The target is a DUF7344 domain-containing protein from Natrialbaceae.

Target sequence: MVERLRLEQVDTPEFLDGIHALLADSTRRNALRHLTTYSGPVTVYRLTTELAAAEYRIPTTDVQPEQRREIDLLLRHAHLPVLRDAGLLEWDRDRDLVSLTSLLDHLSVTIASPHNVLDISVSSRLELS

Starting nanobody, numbered sequentially along the chain: EVQLVESGGGLVQAGGFLRLSCELRGSISDDDPVAWFRQAPGKEREFVAGMFSKIFLNEFVKGRFTISRDNAKSTVYLQMSSLKPEDTAIYFCARFIAREYSNDYSYQEYWGRGTQVTVSS

Predicted starting complex, target first:
Amino acid sequence: MVERLRLEQVDTPEFLDGIHALLADSTRRNALRHLTTYSGPVTVYRLTTELAAAEYRIPTTDVQPEQRREIDLLLRHAHLPVLRDAGLLEWDRDRDLVSLTSLLDHLSVTIASPHNVLDISVSSRLELS
Amino acid sequence: EVQLVESGGGLVQAGGFLRLSCELRGSISDDDPVAWFRQAPGKEREFVAGMFSKIFLNEFVKGRFTISRDNAKSTVYLQMSSLKPEDTAIYFCARFIAREYSNDYSYQEYWGRGTQVTVSS
Repeated sequence: MVERLRLEQVDTPEFLDGIHALLADSTRRNALRHLTTYSGPVTVYRLTTELAAAEYRIPTTDVQPEQRREIDLLLRHAHLPVLRDAGLLEWDRDRDLVSLTSLLDHLSVTIASPHNVLDISVSSRLELS
Repeated sequence: EVQLVESGGGLVQAGGFLRLSCELRGSISDDDPVAWFRQAPGKEREFVAGMFSKIFLNEFVKGRFTISRDNAKSTVYLQMSSLKPEDTAIYFCARFIAREYSNDYSYQEYWGRGTQVTVSS
């Protein structure tokens, strides 16, 4: 149960604990990683397909309905609500579109590509140039 | 006709335990995903635990809650221990049945009416 995270608290232990709790789940980590590769909103269908492709290590064009179905269910009921409520993303339910907020821009994120792993730390982003 | 009936809620002191039950009626498939959700006052419903291809647990209940299924009784359980006042909510069970006649490859969702859990300090 992660409360909404705020930029004013980015340097606090509570903020970091909240981020770590959100990213304890691999599906949430992978969803955020994929969303960082887009310049704008993406459909839940597209995100689900990308997550299924990554899970099964197959091209997105090879993803089968069964492989999508469970991930779609978990994304909609267990993951997107948590990420939205914490302020990491917005979910336009009328258009079924998801987009990142600017909150993630203030985190140092390292992705180990073949292992699909995110290393996350809070950067000293308050020193603006 | 698919119907879910929750029971086992009640008032318990912090540190206590409860076992919630969800009787699954009107379906013969034991492979359908099932899950528990909860909704605290003024908050949106949140995922607690589910039995999908594997067991998924909300991170904040890991080590305290366990989900299990007894197919002979067509019943899903949520065993709750080390309860905290923050666990106070209406708990819902849900069942997800794949839509076989549709091209959308989605689940039909079935929800119980919920059972109240109140944890006092």

All structures and effects on binding here are computed from predicted interfaces, not measured.

The first candidate changes the binder's Phe52 to Leu in CDR2 and is predicted to bind better. Both side chains rest against the target's Glu70, Leu73 and Leu74. Since the partners stay the same, the gain probably comes from fit, with the smaller, branched leucine settling more easily against this largely hydrophobic patch of helix. This candidate becomes the running best.

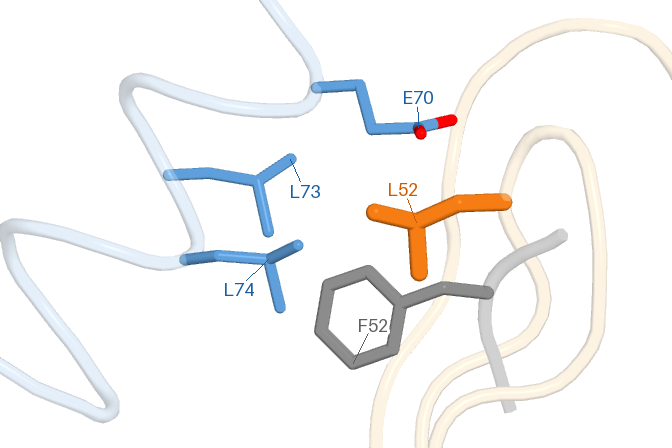
Binder Phe52 to Leu, with the old side chain in gray, the new one in orange, and the target's Glu70, Leu73 and Leu74 in blue. Here and below, any dashes link polar atoms that lie close in one sampled model; the discussion ignores those that don't recur across predictions.

Combining Pro33 to Glu in CDR1, Leu52 to Gln in CDR2 and Tyr105 to Asp in CDR3 is computed to be strongly unfavorable. In the running best, Pro33 touches the target's Arg69 and Leu73, Leu52 covers its patch, and Tyr105 lies against the target's Tyr45, Arg68 and Asp72. The candidate cannot be placed reliably, so its contacts are unknown. Making three packing residues polar or charged plausibly costs too much nonpolar contact, and none of the mutations is kept.

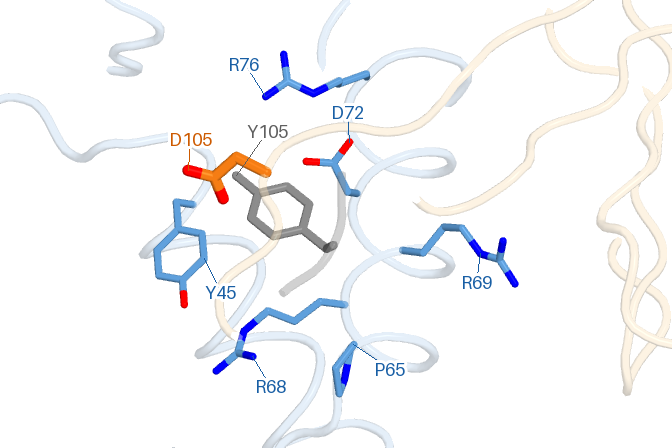
Binder Tyr105 to Asp, overlaid on the earlier pose, with the target's Tyr45, Pro65, Arg68, Arg69, Asp72 and Arg76.

With Ser53 to Gln and Glu59 to Ala in CDR2, plus Phe96 to Glu in CDR3, the nanobody is predicted to bind far worse. Beforehand, Ser53 hydrogen bonds to the target's Glu70, and Glu59 only grazes the target's Arg28. Phe96 sits against the target's Leu73 and His77, while its backbone bonds to Arg69. No dependable binding mode emerges afterward. Burying a charge in place of the ring is a likely cost, though the three effects cannot be separated. The running best stands.

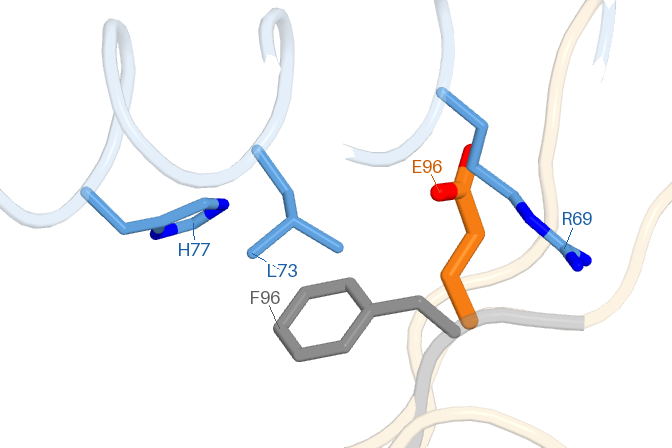
Binder Phe96 to Glu, overlaid on the earlier pose, with the target's Arg69, Leu73 and His77.

Asp104 to Tyr, alone in CDR3, is computed to be unfavorable. The aspartate has no consistent partner, and the tyrosine merely brushes the target's Tyr45. The binder's Tyr107 also gains a hydrogen bond to the backbone of the target's Arg69, so the contacts do not explain the decline. Asp104 stays.

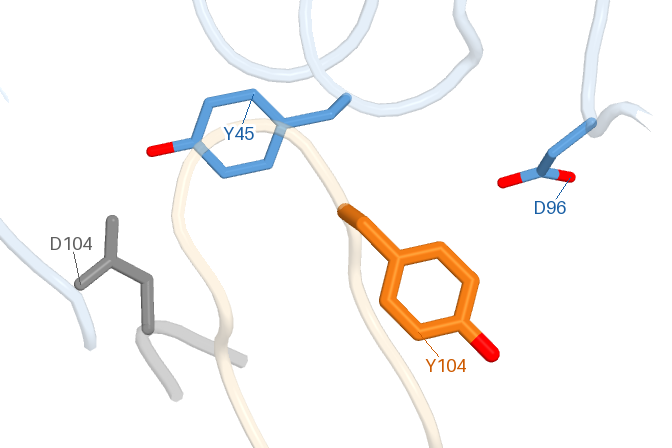
Binder Asp104 to Tyr, with the old binder overlaid on the new pose, near the target's Tyr45 and Asp96.

The next candidate joins Leu52 to Phe with Ala98 to Pro and Gln108 to Thr in CDR3, and is predicted to bind about as well as the running best. Phenylalanine meets the same partners as leucine. Proline leans on the target's Arg69, which alanine hardly reaches, and position 108 has no lasting contact either way. The binder's Glu59 also comes against the target's Ala21. These additions may offset the return to phenylalanine, but the candidate is not adopted.

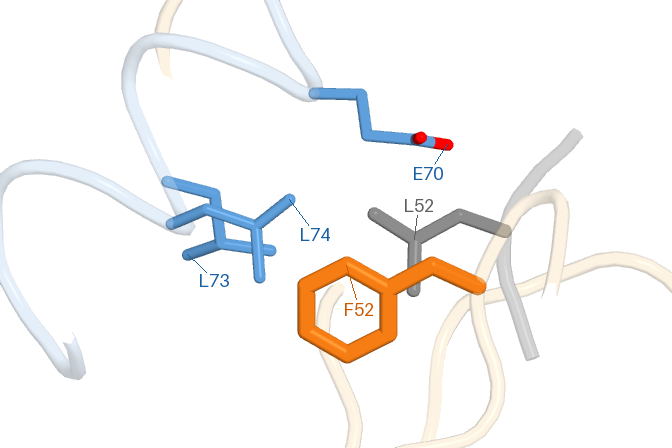
Binder Leu52 to Phe beside the target's Glu70, Leu73 and Leu74.

Phe56 to Tyr in CDR2, together with Ile97 to Val and Glu100 to Asp in CDR3, is computed to be favorable. Phe56 lies against the target's Glu70 and Leu74. Tyrosine keeps the leucine contact and adds a hydrogen bond to the glutamate, as suits a ring with a hydroxyl. Position 97 loses a faint contact with the target's Arg69, and position 100 has no steady partner before or after. The binder's Glu44 also no longer sits close to the like-charged Asp85 of the target. The new bond is a reasonable explanation, although it is not tested alone. All three mutations enter the running best.

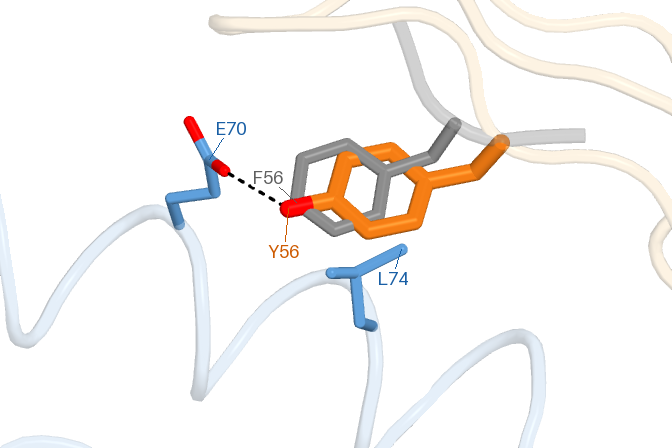
Binder Phe56 to Tyr with the target's Glu70 and Leu74.

When the only mutation is Phe96 to Val, predicted binding is far worse. The phenyl ring spans the target's Leu73 and His77, whereas the valine candidate has no trustworthy placement. Valine is also hydrophobic, so the position appears to need the ring's reach or flat shape as well. Phe96 is retained.

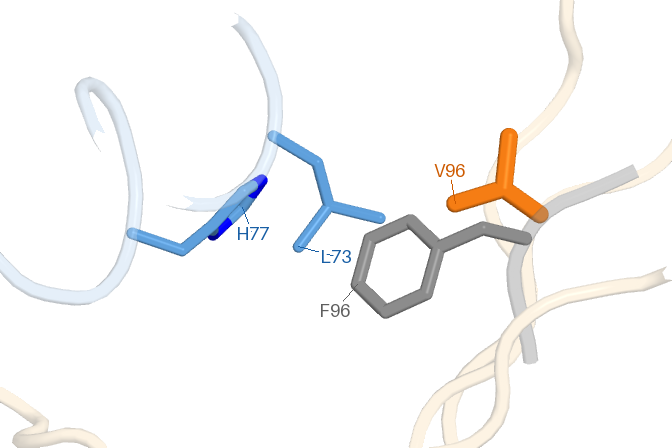
Binder Phe96 to Val, overlaid on the earlier pose, with the target's Leu73 and His77.

Three CDR3 mutations, Phe96 to Tyr, Tyr105 to Arg and Tyr107 to Val, are together computed to be highly unfavorable. Besides the contacts of Phe96, the running best has Tyr105 on the target's Pro65 and Tyr107 on its Arg69 and Leu73. The new complex is too uncertain to interpret. Lost aromatic packing and a positive charge near the target's arginines could both contribute, and the candidate is dropped.

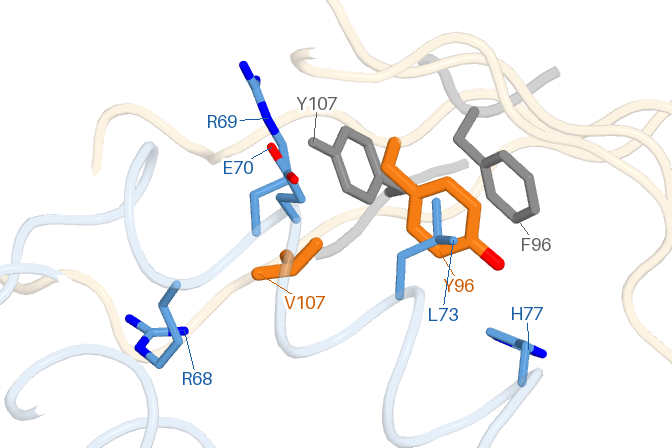
Binder Phe96 to Tyr and Tyr107 to Val with the target's Arg68, Arg69, Glu70, Leu73 and His77.

A candidate carrying Leu52 to Phe, Phe96 to Tyr and Tyr107 to Phe is predicted to bind much worse. Position 52 keeps the target's Glu70 and Leu74 but loses Leu73. Positions 96 and 107 keep their partners, and Tyr96 adds a hydrogen bond to the target's His77. However, the binder's Glu109 loses its own bond to that histidine, its framework Trp111 loses contact there too, and its Tyr105 leaves the target's Pro65. One reading is that a new hydrogen bond can displace more than it supplies. The running best is unchanged.

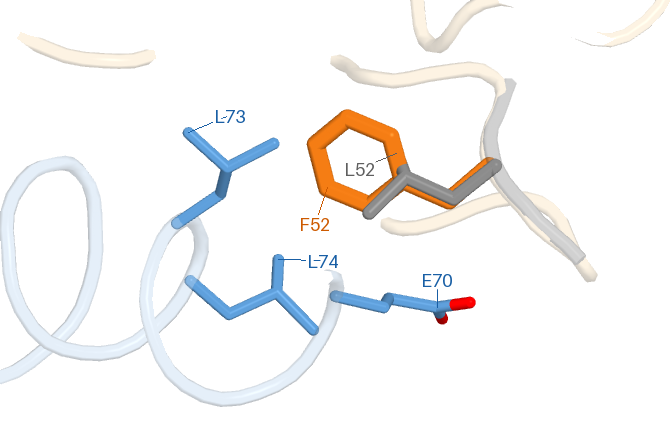
Binder Leu52 to Phe with the target's Glu70, Leu73 and Leu74.

Leu52 to Phe, this time with Asn103 to Asp and Tyr107 to Asp in CDR3, is computed to be roughly neutral. Position 52 keeps its partners, and position 103 still has no regular contact. Asp107 preserves the packing against the target's Arg69 and Leu73 and forms a salt bridge with the arginine, which also gains bonds to the binder's Asp32 and Phe96 backbone. Meanwhile, the binder's Pro33 and Trp111 part from the target's Leu73 and His77, respectively. Better charge pairing may balance poorer packing, and nothing is carried forward.

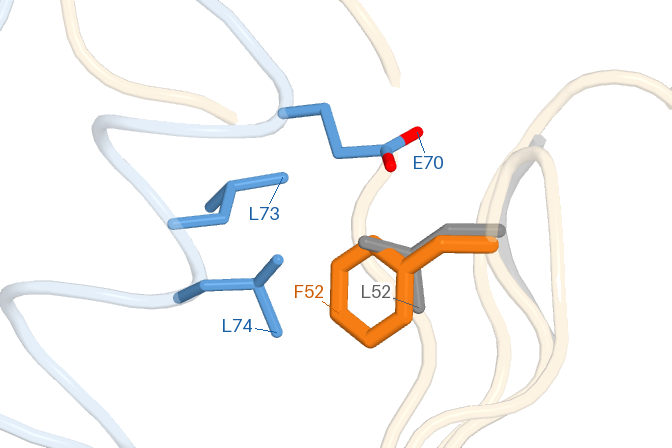
The target's Glu70, Leu73 and Leu74 around the binder's Leu52 to Phe mutation.

For Leu52 to Tyr, Phe96 to Leu and Glu109 to Gln together, the prediction is far worse binding. The original residues cover the target's Glu70, Leu73, Leu74 and His77, with Glu109 in CDR3 hydrogen bonding to the histidine. No reliable arrangement is found for their replacements. Disturbing both ends of this helical stretch may be responsible, and the running best remains.

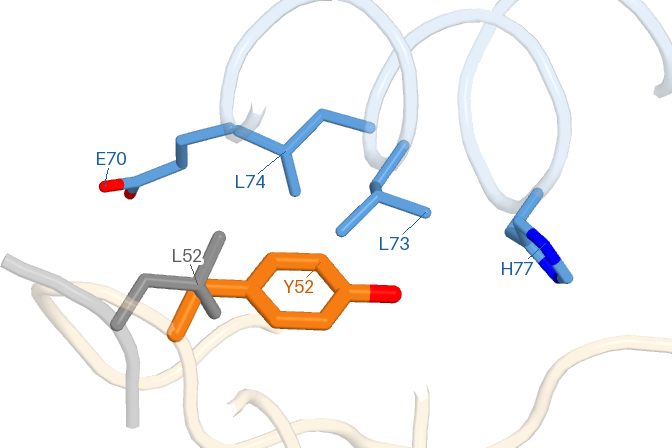
Binder Leu52 to Tyr with the target's Glu70, Leu73, Leu74 and His77.

Changing Ser53 to His leaves predicted binding about the same. Histidine preserves serine's side-chain and backbone hydrogen bonds to the target's Glu70, and adds packing and a hydrogen bond with the target's Tyr56. The binder's Lys54 gains a salt bridge to the target's Glu55. In exchange, Leu52 loses the target's Leu73, and the binder's own Tyr56 loses its bond to Glu70. The gains and losses seem to cancel, and Ser53 stays.

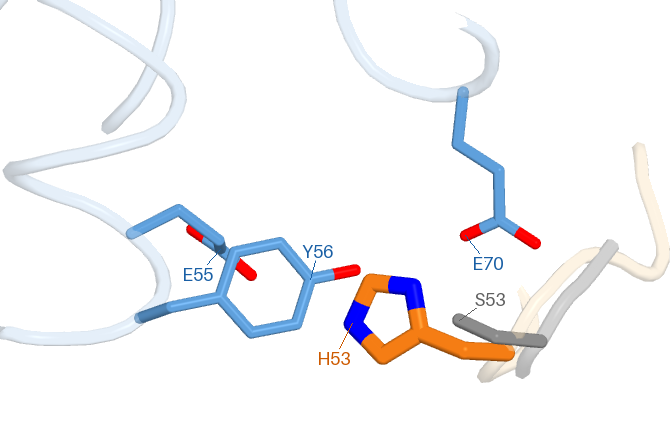
Binder Ser53 to His with the target's Glu55, Tyr56 and Glu70.

The combination of Leu52 to Arg, Phe96 to Tyr and Glu109 to Leu is computed to be very unfavorable. It alters residues that hold the target's Leu73, Leu74 and His77, and the new contacts cannot be read with confidence. Arginine would bring a charge to the leucine patch, and a leucine side chain cannot replace glutamate's hydrogen bond. Either could add to any cost at position 96. The candidate is set aside.

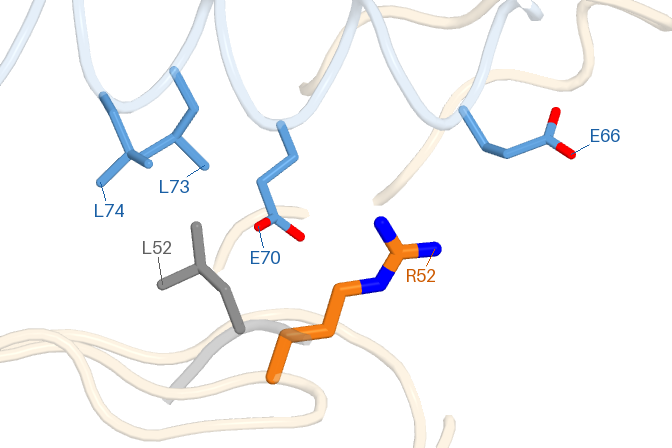
Binder Leu52 to Arg, overlaid on the earlier pose, with the target's Glu66, Glu70, Leu73 and Leu74.

With Ser106 to Asp in CDR3, the binder is predicted to bind much worse. Serine lightly touches the target's Arg69, yet aspartate finds no stable partner despite its opposite charge. The binder's Tyr105 and Tyr107 gain contacts with the target's Asp72, while Ser53 loses its backbone bond to the target's Glu70 and the binder's Ala98 leaves Arg69. The loops may shift, though the contacts do not clearly account for so large a loss. Ser106 is kept.

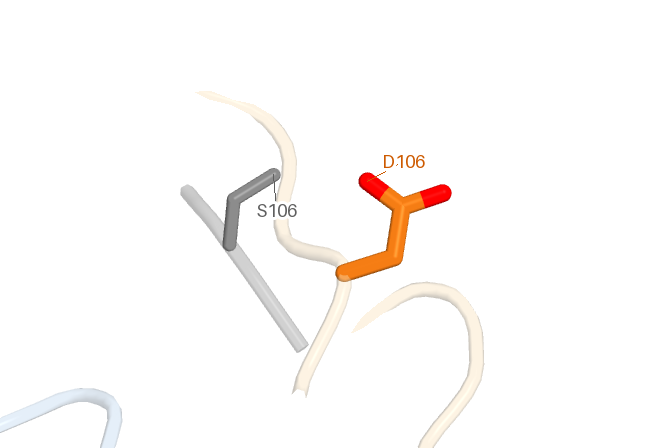
Binder Ser106 to Asp, with no target residue near enough to be drawn.

Tyr105 to Gly in CDR3 is computed to be favorable. Tyrosine rests on the target's Pro65, whereas glycine only skims Pro65, Arg68 and Arg69. The gains appear in CDR1, where the target's Arg69 now takes a backbone hydrogen bond from Asp31, a salt bridge from Asp32 and packing from Pro33, while losing contact with the binder's Ala98. Removing the ring, or making the loop more flexible, may let CDR1 close around the arginine. The mutation joins the running best.

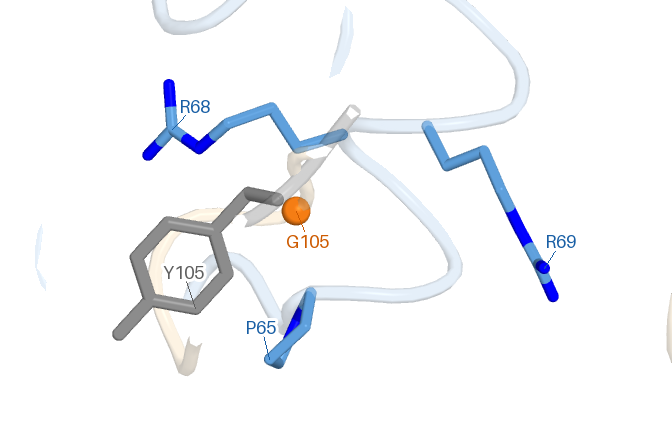
Binder Tyr105 to Gly with the target's Pro65, Arg68 and Arg69.

The best design overall carries Phe52 to Leu, Phe56 to Tyr, Ile97 to Val, Glu100 to Asp and Tyr105 to Gly. It is predicted to bind far better than the starting nanobody, with moderate confidence in the modelled interface.

Final sequence: EVQLVESGGGLVQAGGFLRLSCELRGSISDDDPVAWFRQAPGKEREFVAGMLSKIYLNEFVKGRFTISRDNAKSTVYLQMSSLKPEDTAIYFCARFVARDYSNDGSYQEYWGRGTQVTVSS

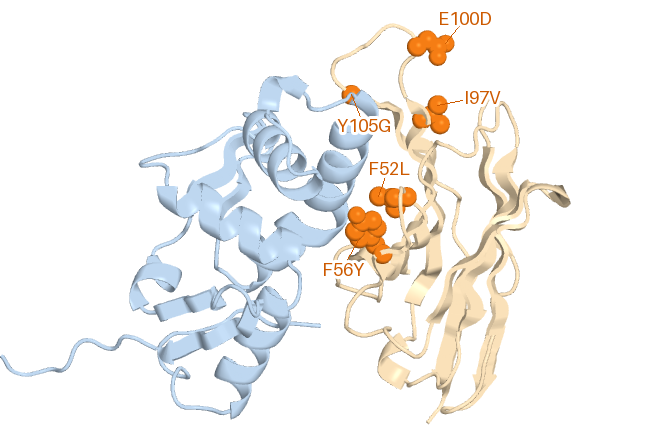
The whole final complex, with the target in pale blue, the binder in pale orange, and side chains that differ from the start as orange spheres.

The predictions favor a binder that covers the target's helix from Arg69 to Ala78, with nonpolar side chains over Leu73 and Leu74 and polar partners around them. On the binder, they favor phenylalanine at 96. Every candidate replacing it fares far worse, although only valine is tested alone. At 52 they prefer leucine to phenylalanine, and at 53 serine or histidine can bond to the target's Glu70. Tyrosine at 56, favored as part of a group, serves both the target's Glu70 and its Leu74.

Around this core, the favored design meets the target's Arg69 with Asp31, Asp32, Pro33 and Tyr107, apparently helped by glycine at 105. It holds the target's His77 with Glu109 and the aromatic rings of Phe37, Phe96 and Trp111. The framework adds Phe47 against the target's Leu74 and Ala78, and Glu44 paired with its Arg84. The predictions argue against tyrosine at binder position 104 and aspartate at 106. Less directly, since the evidence comes from combined mutations, they also discourage glutamine or arginine at 52 and any loss of the bond from Glu109 to the target's His77.